The site on heat shock protein 15 posed an awkward chemical problem: its greasy patches were small and surrounded by charge. A helix offered alanine, isoleucine and methionine amid glutamates and lysines, the neighboring strands were largely polar, and another hydrophobic patch lay toward the C-terminus. A binder had to cover the nonpolar surface without stranding the polar groups around it.

Target sequence: MDVRLDKWLWAARFYRTRQKAISAIKGGQVQVNGQRCKPSRALSVEDRIDLSIEKYPKTVLVRQLSIQRRSAQLAQNLFEETQESIKAREIMEREKTTKKDSYRQEARPTKKQRRQIVRFKDHNLI

Starting sequence of the 93-residue helical minibinder: ETLEEEVIRLLRLIARFGKAGNNENAYYVGWWLDWRLRFALEDAKNSDAEDKERQEAIDETRGYLKVAEPTFNYFKEMAEIDAAIASGESPSQ

The two are predicted to dock like this:
């Protein structure tokens, strides 16, 4: 049975209604395996879903396919947040705390610095 | 903070972890940067700006991805190698 991305996102409780899930997918706030897709995309177990919920990054693996929206506790069985997502969030939260008192003046890069970013290899930063 | 400022800040953080030998944290920050840029690209595509301004934002963001994706992939490989060595398993390649 094909489980649509929009129904699955609603069933997993990432969105309160299916229509909100559809809007988020069409709005580019959802990617499957690194690519934008249609709300009707058929999901498979182990698909990777990248979400931008309220500008909060989260990546989850599909663990179970379901079109039934159950309790929040049961919905957690449908997915598993990836280690990358969890660890990156922890690092960013710690860096924000440190940055609060860490003084840094790179408010706006020059045009030349932008070119260096685009042409970046490992010369200036690694 | 502008997108450009965020990109520079995160690339410097990645470099700092890499120089410290912390390939795993460099990888995780690289993952975050790649994620942010992919979604910044979608935001740029969906903006209400005029066509010229929108296209410039798209092109700028794609430029950042061309830098960020190789950096992310490099530290992903380094972290996988480090993890395999630490566990005694063979690296995937």
């Amino acid at each position: 049975m094909d489980v649509r991305l929009d129904k699955w996102l609603w069933a997993a409780r990432f969105y309160r209604t299916r229509q909100k899930a559809i809007s988020a997918i069409k709005g580019g706030q959802v990617q499957v395996n690194g690519q934008r897709c249609k709300p009707s995309r058929a999901l498979s177990v182990e698909d990777r879903i990248d979400l931008s919920i309220e500008k909060y990054p989260k990546t989850v693996l599909v663990r179970q396919l379901s079109i039934q929206r159950r309790s929040a506790q049961l919905a957690q069985n449908l997915f598993e947040e990836t280690q990358e997502s969890i660890k990156a969030r922890e690092i960013m939260e710690r860096e924000k705390t440190t940055k609060k008192d860490s003084y840094r003046q790179e408010a706006r890069p020059t045009k030349k610095q932008r070119r260096q970013i685009v042409r970046f290899k490992d010369h200036n930063l690694i | 903070e502008t997108l450009e400022e965020e990109v520079i800040r995160l690339l410097r953080l990645i470099a700092r972890f890499g120089k410290a030998g912390n390939n795993e944290n460099a990888y995780y920050v690289g993952w975050w940067l790649d994620w942010r840029l992919r979604f910044a690209l979608e935001d740029a595509k969906n903006s209400d700006a005029e066509d010229k301004e929108r296209q410039e934002a798209i092109d700028e963001t794609r430029g950042y991805l061309k830098v960020a994706e190789p950096t992310f992939n490099y530290f992903k490989e380094m972290a996988e190698i480090d993890a395999a060595i630490a566990s005694g398993e063979s690296p995937s390649q």

All structures and binding outcomes here were computed, and none was checked by experiment. In each round, a script made substitutions in the binder, and the variant was compared with the current lead, the best design up to that point.

## Round 1: Leu10

Leu10→Ile strengthened predicted binding and became the current lead. Both side chains packed against target Met92 from the binder's first helix. Isoleucine branches closer to the backbone and may have fitted the methionine better, but the contacts did not explain the gain. Binder Glu4 and Glu5 actually lost their contacts with target Arg114 and Arg108, respectively.

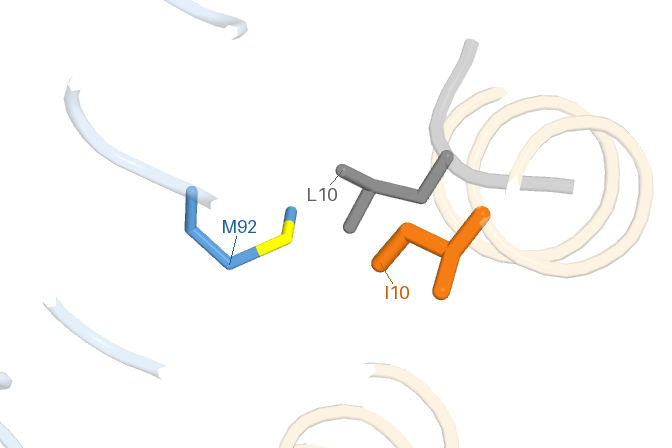
Leu10→Ile beside target Met92, with the old side chain gray, the new one orange and the target's residues blue. Here and below, any dashes link polar atoms that lie close in one sampled model; the description keeps to bonds found in a majority of the models.

## Round 2: Ala15

Ala15→Gly left predicted affinity about the same and was not kept. Neither residue held a steady contact with the target from this first-helix position, so removing the methyl group took nothing obvious from the interface.

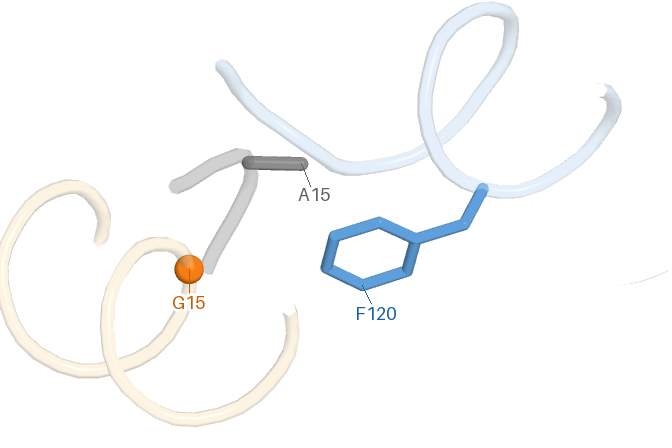
Ala15→Gly, shown with target Phe120.

## Round 3: Phe72

With Phe72→Tyr, the design scored level with the current lead, which stayed in place. The substitution added a hydroxyl to a ring on the third helix, but neither ring engaged the target consistently.

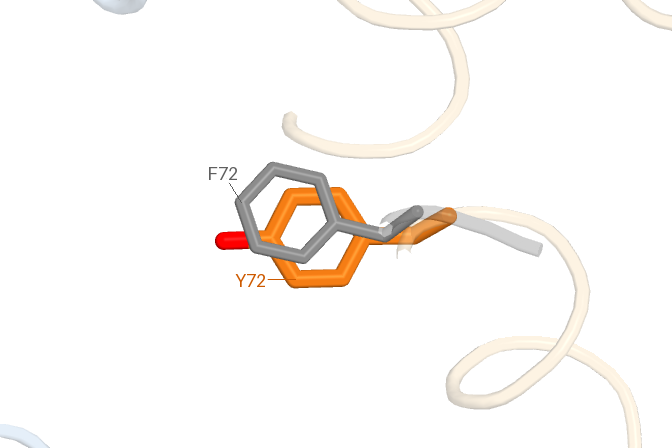
Phe72→Tyr, with no target residue near enough to draw.

## Round 4: Glu4

Glu4→Ala made no real difference to predicted binding and was set aside. Near the start of the first helix, the glutamate had only grazed target Ile117, while the alanine packed against target Arg114. With its salt bridge already gone in this lead, the acid apparently had little left to contribute.

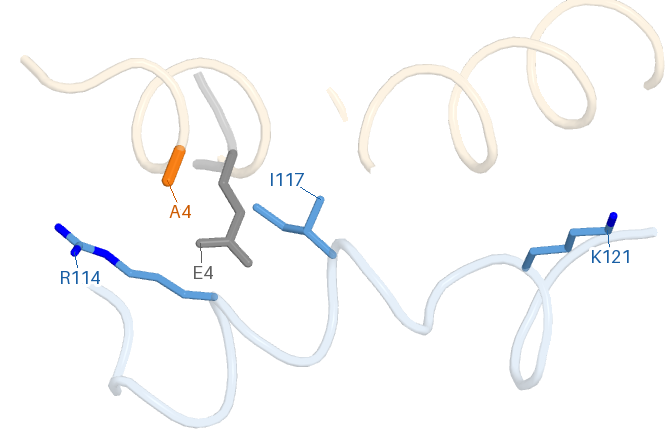
Glu4→Ala among target Arg114, Ile117 and Lys121.

## Round 5: Leu13, Tyr27, Tyr28 and Asn46

Leu13→Ile + Tyr27→Phe + Tyr28→Trp + Asn46→Ser weakened the modelled interaction, and the set was dropped. Ile13 kept target Glu95 and added Met92, but the second helix fared less well.

Phe27 still packed against target Glu84 but lacked the hydroxyl to hydrogen-bond with it. Trp28 retained target Glu84, Lys87 and Ile91 while losing Ala88. The shorter Ser46 gave up a hydrogen bond to the backbone of target Gly27 and merely brushed target Arg36. Any of these losses could have mattered.

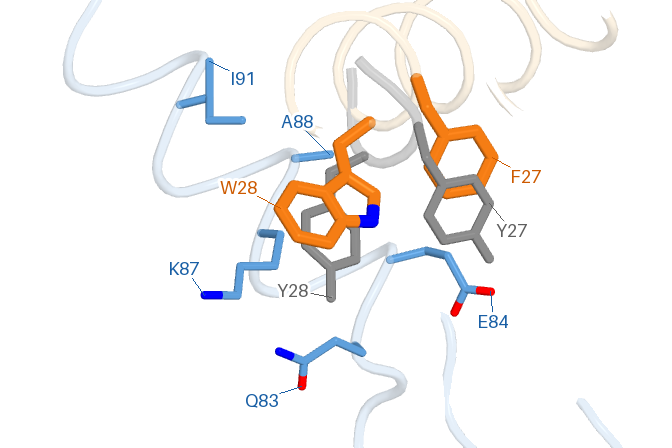
Tyr28→Trp + Tyr27→Phe against target Glu84, Lys87, Ala88 and Ile91.

## Round 6: Ile8

Predicted affinity held steady with Ile8→Tyr, so the lead did not change. Isoleucine had packed against target Ile117, whereas the tyrosine made only glancing contact with target Pro109. That first-helix hydrophobic pairing seemed dispensable here.

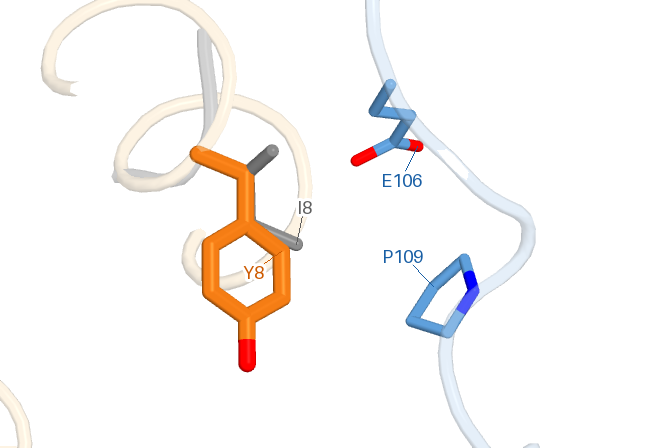
Ile8→Tyr near target Glu106 and Pro109, with the old binder laid onto the new pose.

## Round 7: Asp48

Asp48→Gly scored alongside the current lead and was not adopted. This loop position had no lasting target contact in either form. Elsewhere, binder Ile8 picked up target Pro109 and binder Asn46 lost its bond to the target's Gly27 backbone, with no net effect on the prediction.

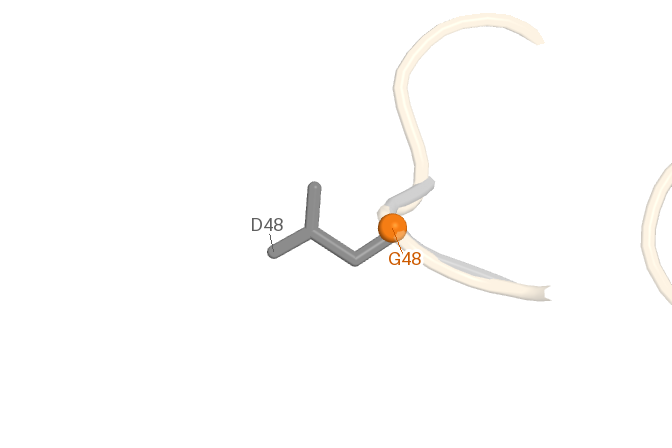
Asp48→Gly, with no target residue close enough to show.

## Round 8: Ile10

Predicted affinity fell with Ile10→Tyr, and isoleucine stayed. The tyrosine still packed against target Met92, but a distant hydrogen bond between binder Arg38 and target Gln31 disappeared. Perhaps the large ring disturbed how the binder sat. The leucine, isoleucine and tyrosine versions all reached the same methionine, which suggested that shape mattered more than contact alone.

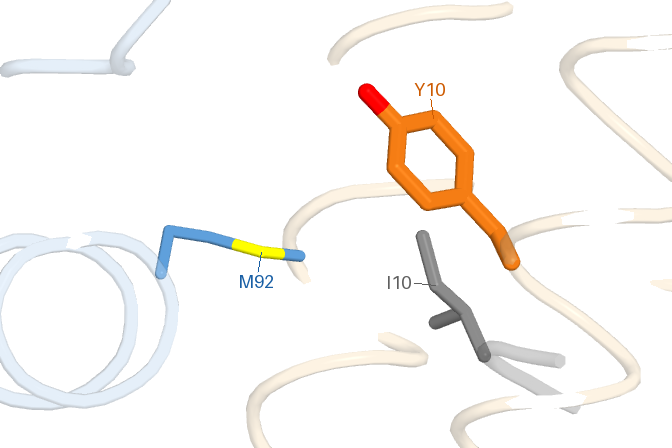
Ile10→Tyr next to target Met92.

## Round 9: Arg12, Leu13, Phe39 and Val67

Arg12→Met + Leu13→Ile + Phe39→Met + Val67→Thr left the modelled interaction about as strong as before and was not carried forward. Phe39, on the second helix, had spread across target Gly28, Gln29, Gln31, Asp50, Leu51 and Ser52; methionine kept only Gln29 and Ser52. Met12 also loosened the arginine's contact with target Gln116.

Meanwhile, Ile13 added target Met92, Thr67 reached target Phe120 and Lys121, and binder Glu4 regained its salt bridge to target Arg114. Gains and losses may have cancelled.

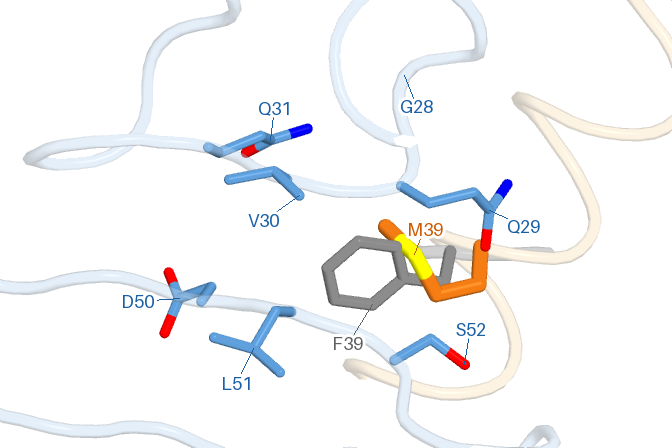
Phe39→Met over target Gly28, Gln29, Gln31, Asp50, Leu51 and Ser52.

## Round 10: Tyr64

Tyr64→Leu neither raised nor lowered predicted affinity appreciably, and tyrosine was retained. In this lead the third-helix ring had no steady partner, and leucine just skimmed target Ile117, so little packing was at stake.

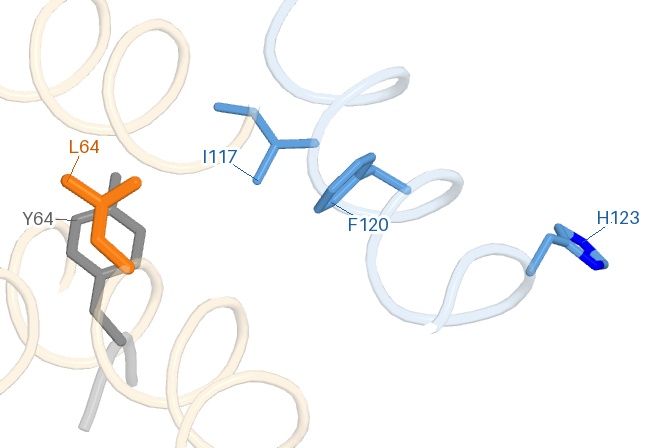
Tyr64→Leu near target Ile117, Phe120 and His123.

## Round 11: Glu42

Glu42→His was predicted to weaken binding and was discarded. From the second helix, both residues packed against target Gly28 and Arg36, but only glutamate formed a salt bridge with that arginine. A mostly neutral histidine cannot supply the negative charge, which probably explained the decline. Hydrogen bonds from binder Trp35 and Asn46 to the target backbone also vanished.

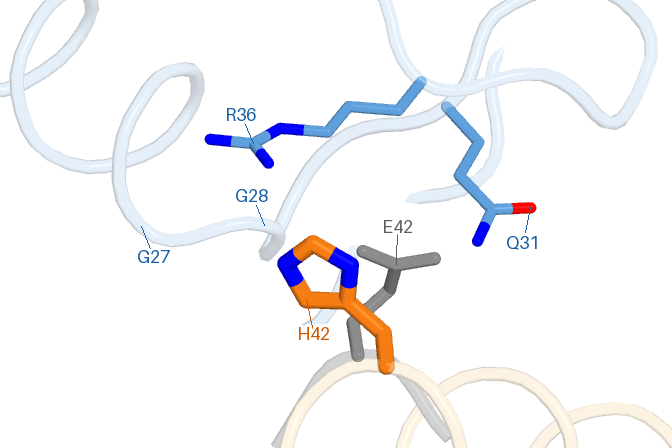
Glu42→His beside target Gly27, Gly28, Gln31 and Arg36.

## Round 12: Glu1, Glu4, Leu11 and Asp43

Glu1→Asp + Glu4→Phe + Leu11→Phe + Asp43→Arg scored far below the current lead and was abandoned. Beforehand, Glu1 had formed a salt bridge with target Lys99, Glu4 had grazed target Ile117, Leu11 had packed against target Phe120, and Asp43 had lacked a steady partner.

The variant could not be placed reliably on the target, so its contacts were unknown. Extra bulk on the first helix or the charge reversal on the second might have been responsible, but neither was isolated.

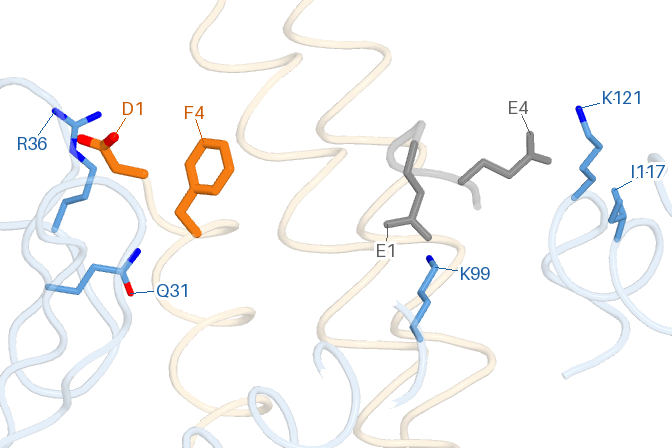
Glu4→Phe + Glu1→Asp laid onto the earlier design's pose, with target residues including Lys99, Ile117 and Lys121.

## Round 13: Ala15, Gly18, Trp32 and Phe72

Predicted binding was stronger with Ala15→Gly + Gly18→Ala + Trp32→Phe + Phe72→Tyr, and this variant became the current lead. Only position 32, on the second helix, touched the target steadily. Tryptophan had contacted target Pro57, Ala88, Arg89 and Met92, and the smaller phenylalanine kept Pro57 and Met92. The pose shifted, with binder Leu13 gaining target Met92 and binder Tyr28 losing target Ala88.

The substitutions at 15 and 72 had each been neutral alone. The smaller ring may have let the binder settle differently, or Ala18 may have steadied the first helix, but the credit belonged to the combination.

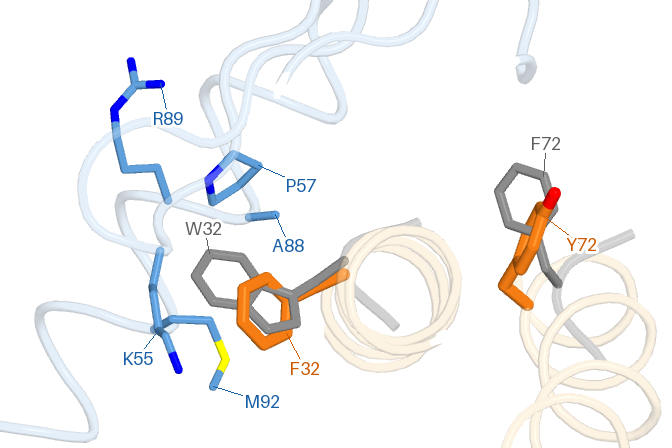
Trp32→Phe + Phe72→Tyr, with target Lys55, Pro57, Ala88, Arg89 and Met92.

## Round 14: Phe17

Phe17→Tyr brought no clear change in predicted binding and was not kept. The first-helix ring still packed against target Ile91, and its new hydroxyl hydrogen-bonded to target Arg94 and Glu95. Such bonds replace ones made with water, which may be why they added so little.

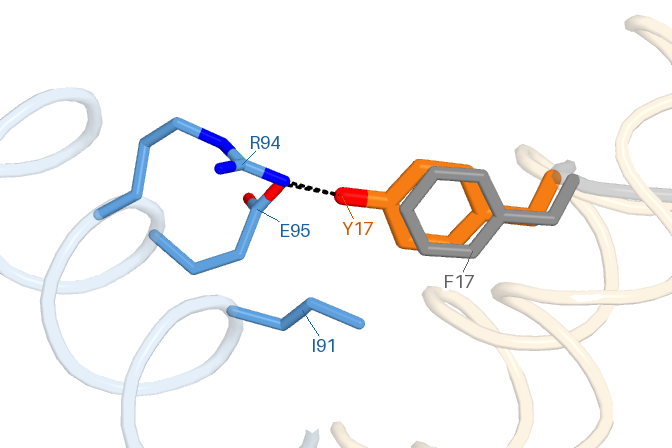
Phe17→Tyr with target Ile91, Arg94 and Glu95.

## Round 15: Glu1

The modelled interaction was essentially unchanged by Glu1→Arg, and the lead stood. Neither charge held a target contact at the binder's N-terminus. The pose moved and binder Arg38 lost its salt bridge to target Asp50, apparently at no net cost.

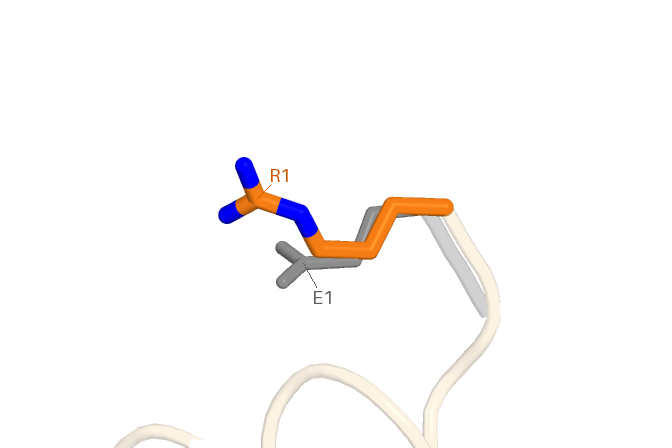
Glu1→Arg, with the old binder laid onto the new pose and no target residue within drawing range.

## Round 16: Trp35

Predicted affinity rose with Trp35→Gly, making it the current lead. In the middle of the second helix, tryptophan had packed against target Ser52, Tyr56 and Pro57; glycine scarcely touched Pro57. Other binder residues rearranged their contacts: Ile10 regained target Met92, Tyr28 regained target Ala88, and Trp31 traded target Thr59 for Lys58, though a few other contacts were lost.

Glycine usually destabilizes a helix, so a plausible reading was that the bulky indole had kept its neighbors from seating well.

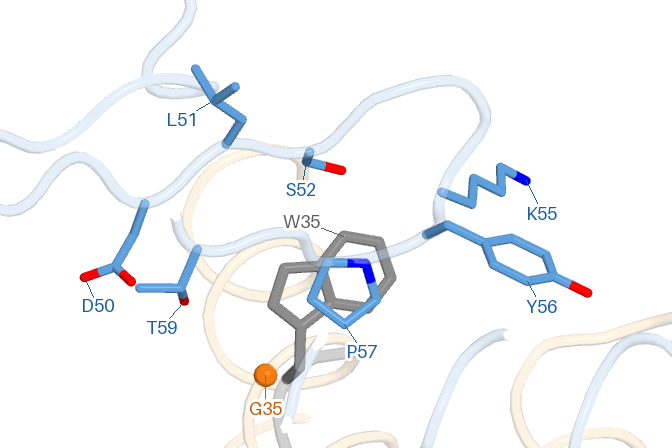
Trp35→Gly facing target residues including Ser52, Tyr56 and Pro57.

## Round 17: Glu1, Ile8, Tyr27 and Val67

Glu1→Gly + Ile8→Trp + Tyr27→Asn + Val67→Gln made predicted binding much weaker and was rejected. Position 1 stayed out of contact, and Trp8 added target Pro109 and Arg114 to Ile117. However, Asn27 lost both the packing and the hydrogen bond that tyrosine had made with target Glu84, and Gln67 left target Phe120 for a faint touch on Lys121.

The pose shifted, and binder Ile10 came off target Met92. Both sets that replaced Tyr27 scored below their leads, making it a suspect, though it was never changed alone.

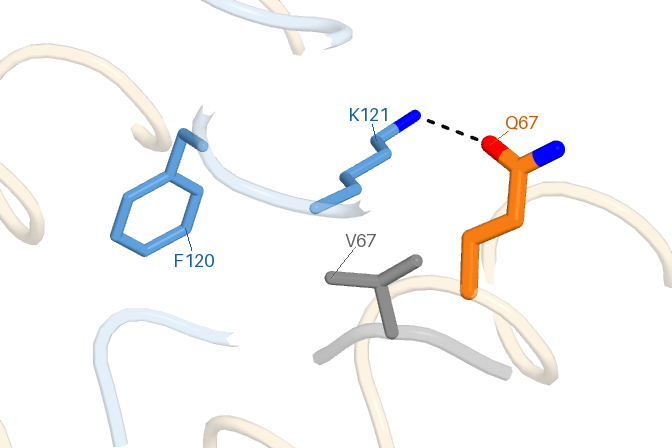
Val67→Gln near target Phe120 and Lys121.

## Round 18: Thr71

Thr71→Val scored about even with the current lead and was not adopted. The third-helix threonine had no steady target contact. Valine, similar in shape but nonpolar, only brushed target Phe120, probably too lightly to matter.

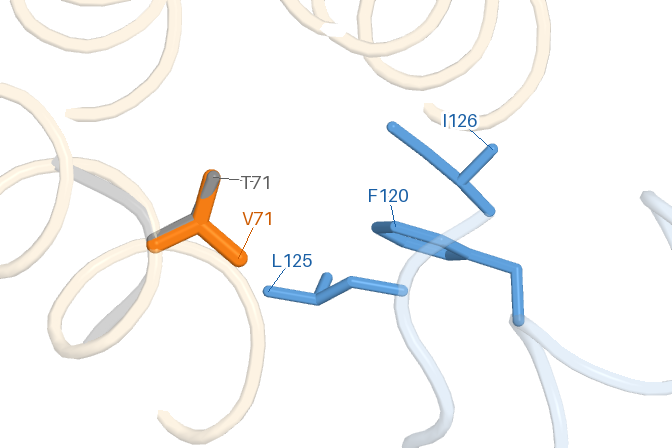
Thr71→Val near target Phe120, Leu125 and Ile126.

## What this target wants

The best design came from round 16 and carried Leu10→Ile + Ala15→Gly + Gly18→Ala + Trp32→Phe + Trp35→Gly + Phe72→Tyr. Its predicted binding was far stronger than the starting design's, with a confidently modelled interface.

Final sequence: ETLEEEVIRILRLIGRFAKAGNNENAYYVGWFLDGRLRFALEDAKNSDAEDKERQEAIDETRGYLKVAEPTYNYFKEMAEIDAAIASGESPSQ

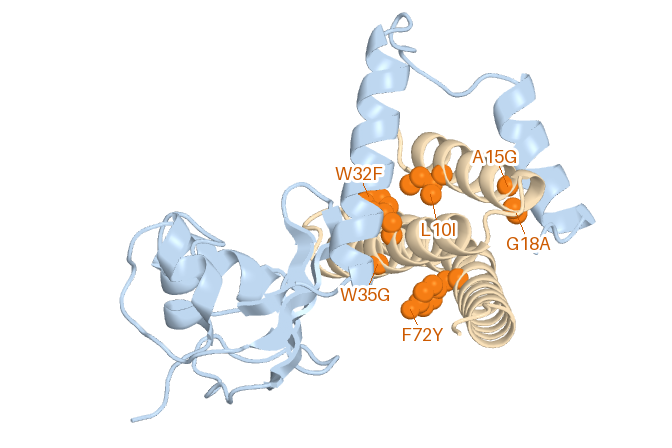
The final complex, with the target pale blue, the binder pale orange and the side chains that differ from the start as orange spheres.

The predictions favored close-fitting hydrophobic cover of target Ala88, Ile91 and Met92. The binder supplied it with aliphatic side chains at 10, 13 and 29 and aromatic rings at 17, 28, 31 and 32. Isoleucine was the preferred residue tried at 10, and glycine beat tryptophan at 35. Binder Phe39 covered the target's strands, while Ile8, Leu11 and Val67 reached the outlying patch at target Ile117 and Phe120.

Around that core, the predictions favored an acid at binder position 42 to pair with target Arg36 and, less certainly, a tyrosine at 27 to bond with target Glu84. In the final model, binder Trp31 and Tyr72 also hydrogen-bonded to that glutamate, and binder Arg16 paired with target Glu95.

The modelled results argued against bulky rings at 10 and 35, against giving up the charge at 42, and against expecting much from single substitutions at the fringe. Above all, they favored side chains that left room for the rest of the interface to fit, even when a larger one would have touched more of the target.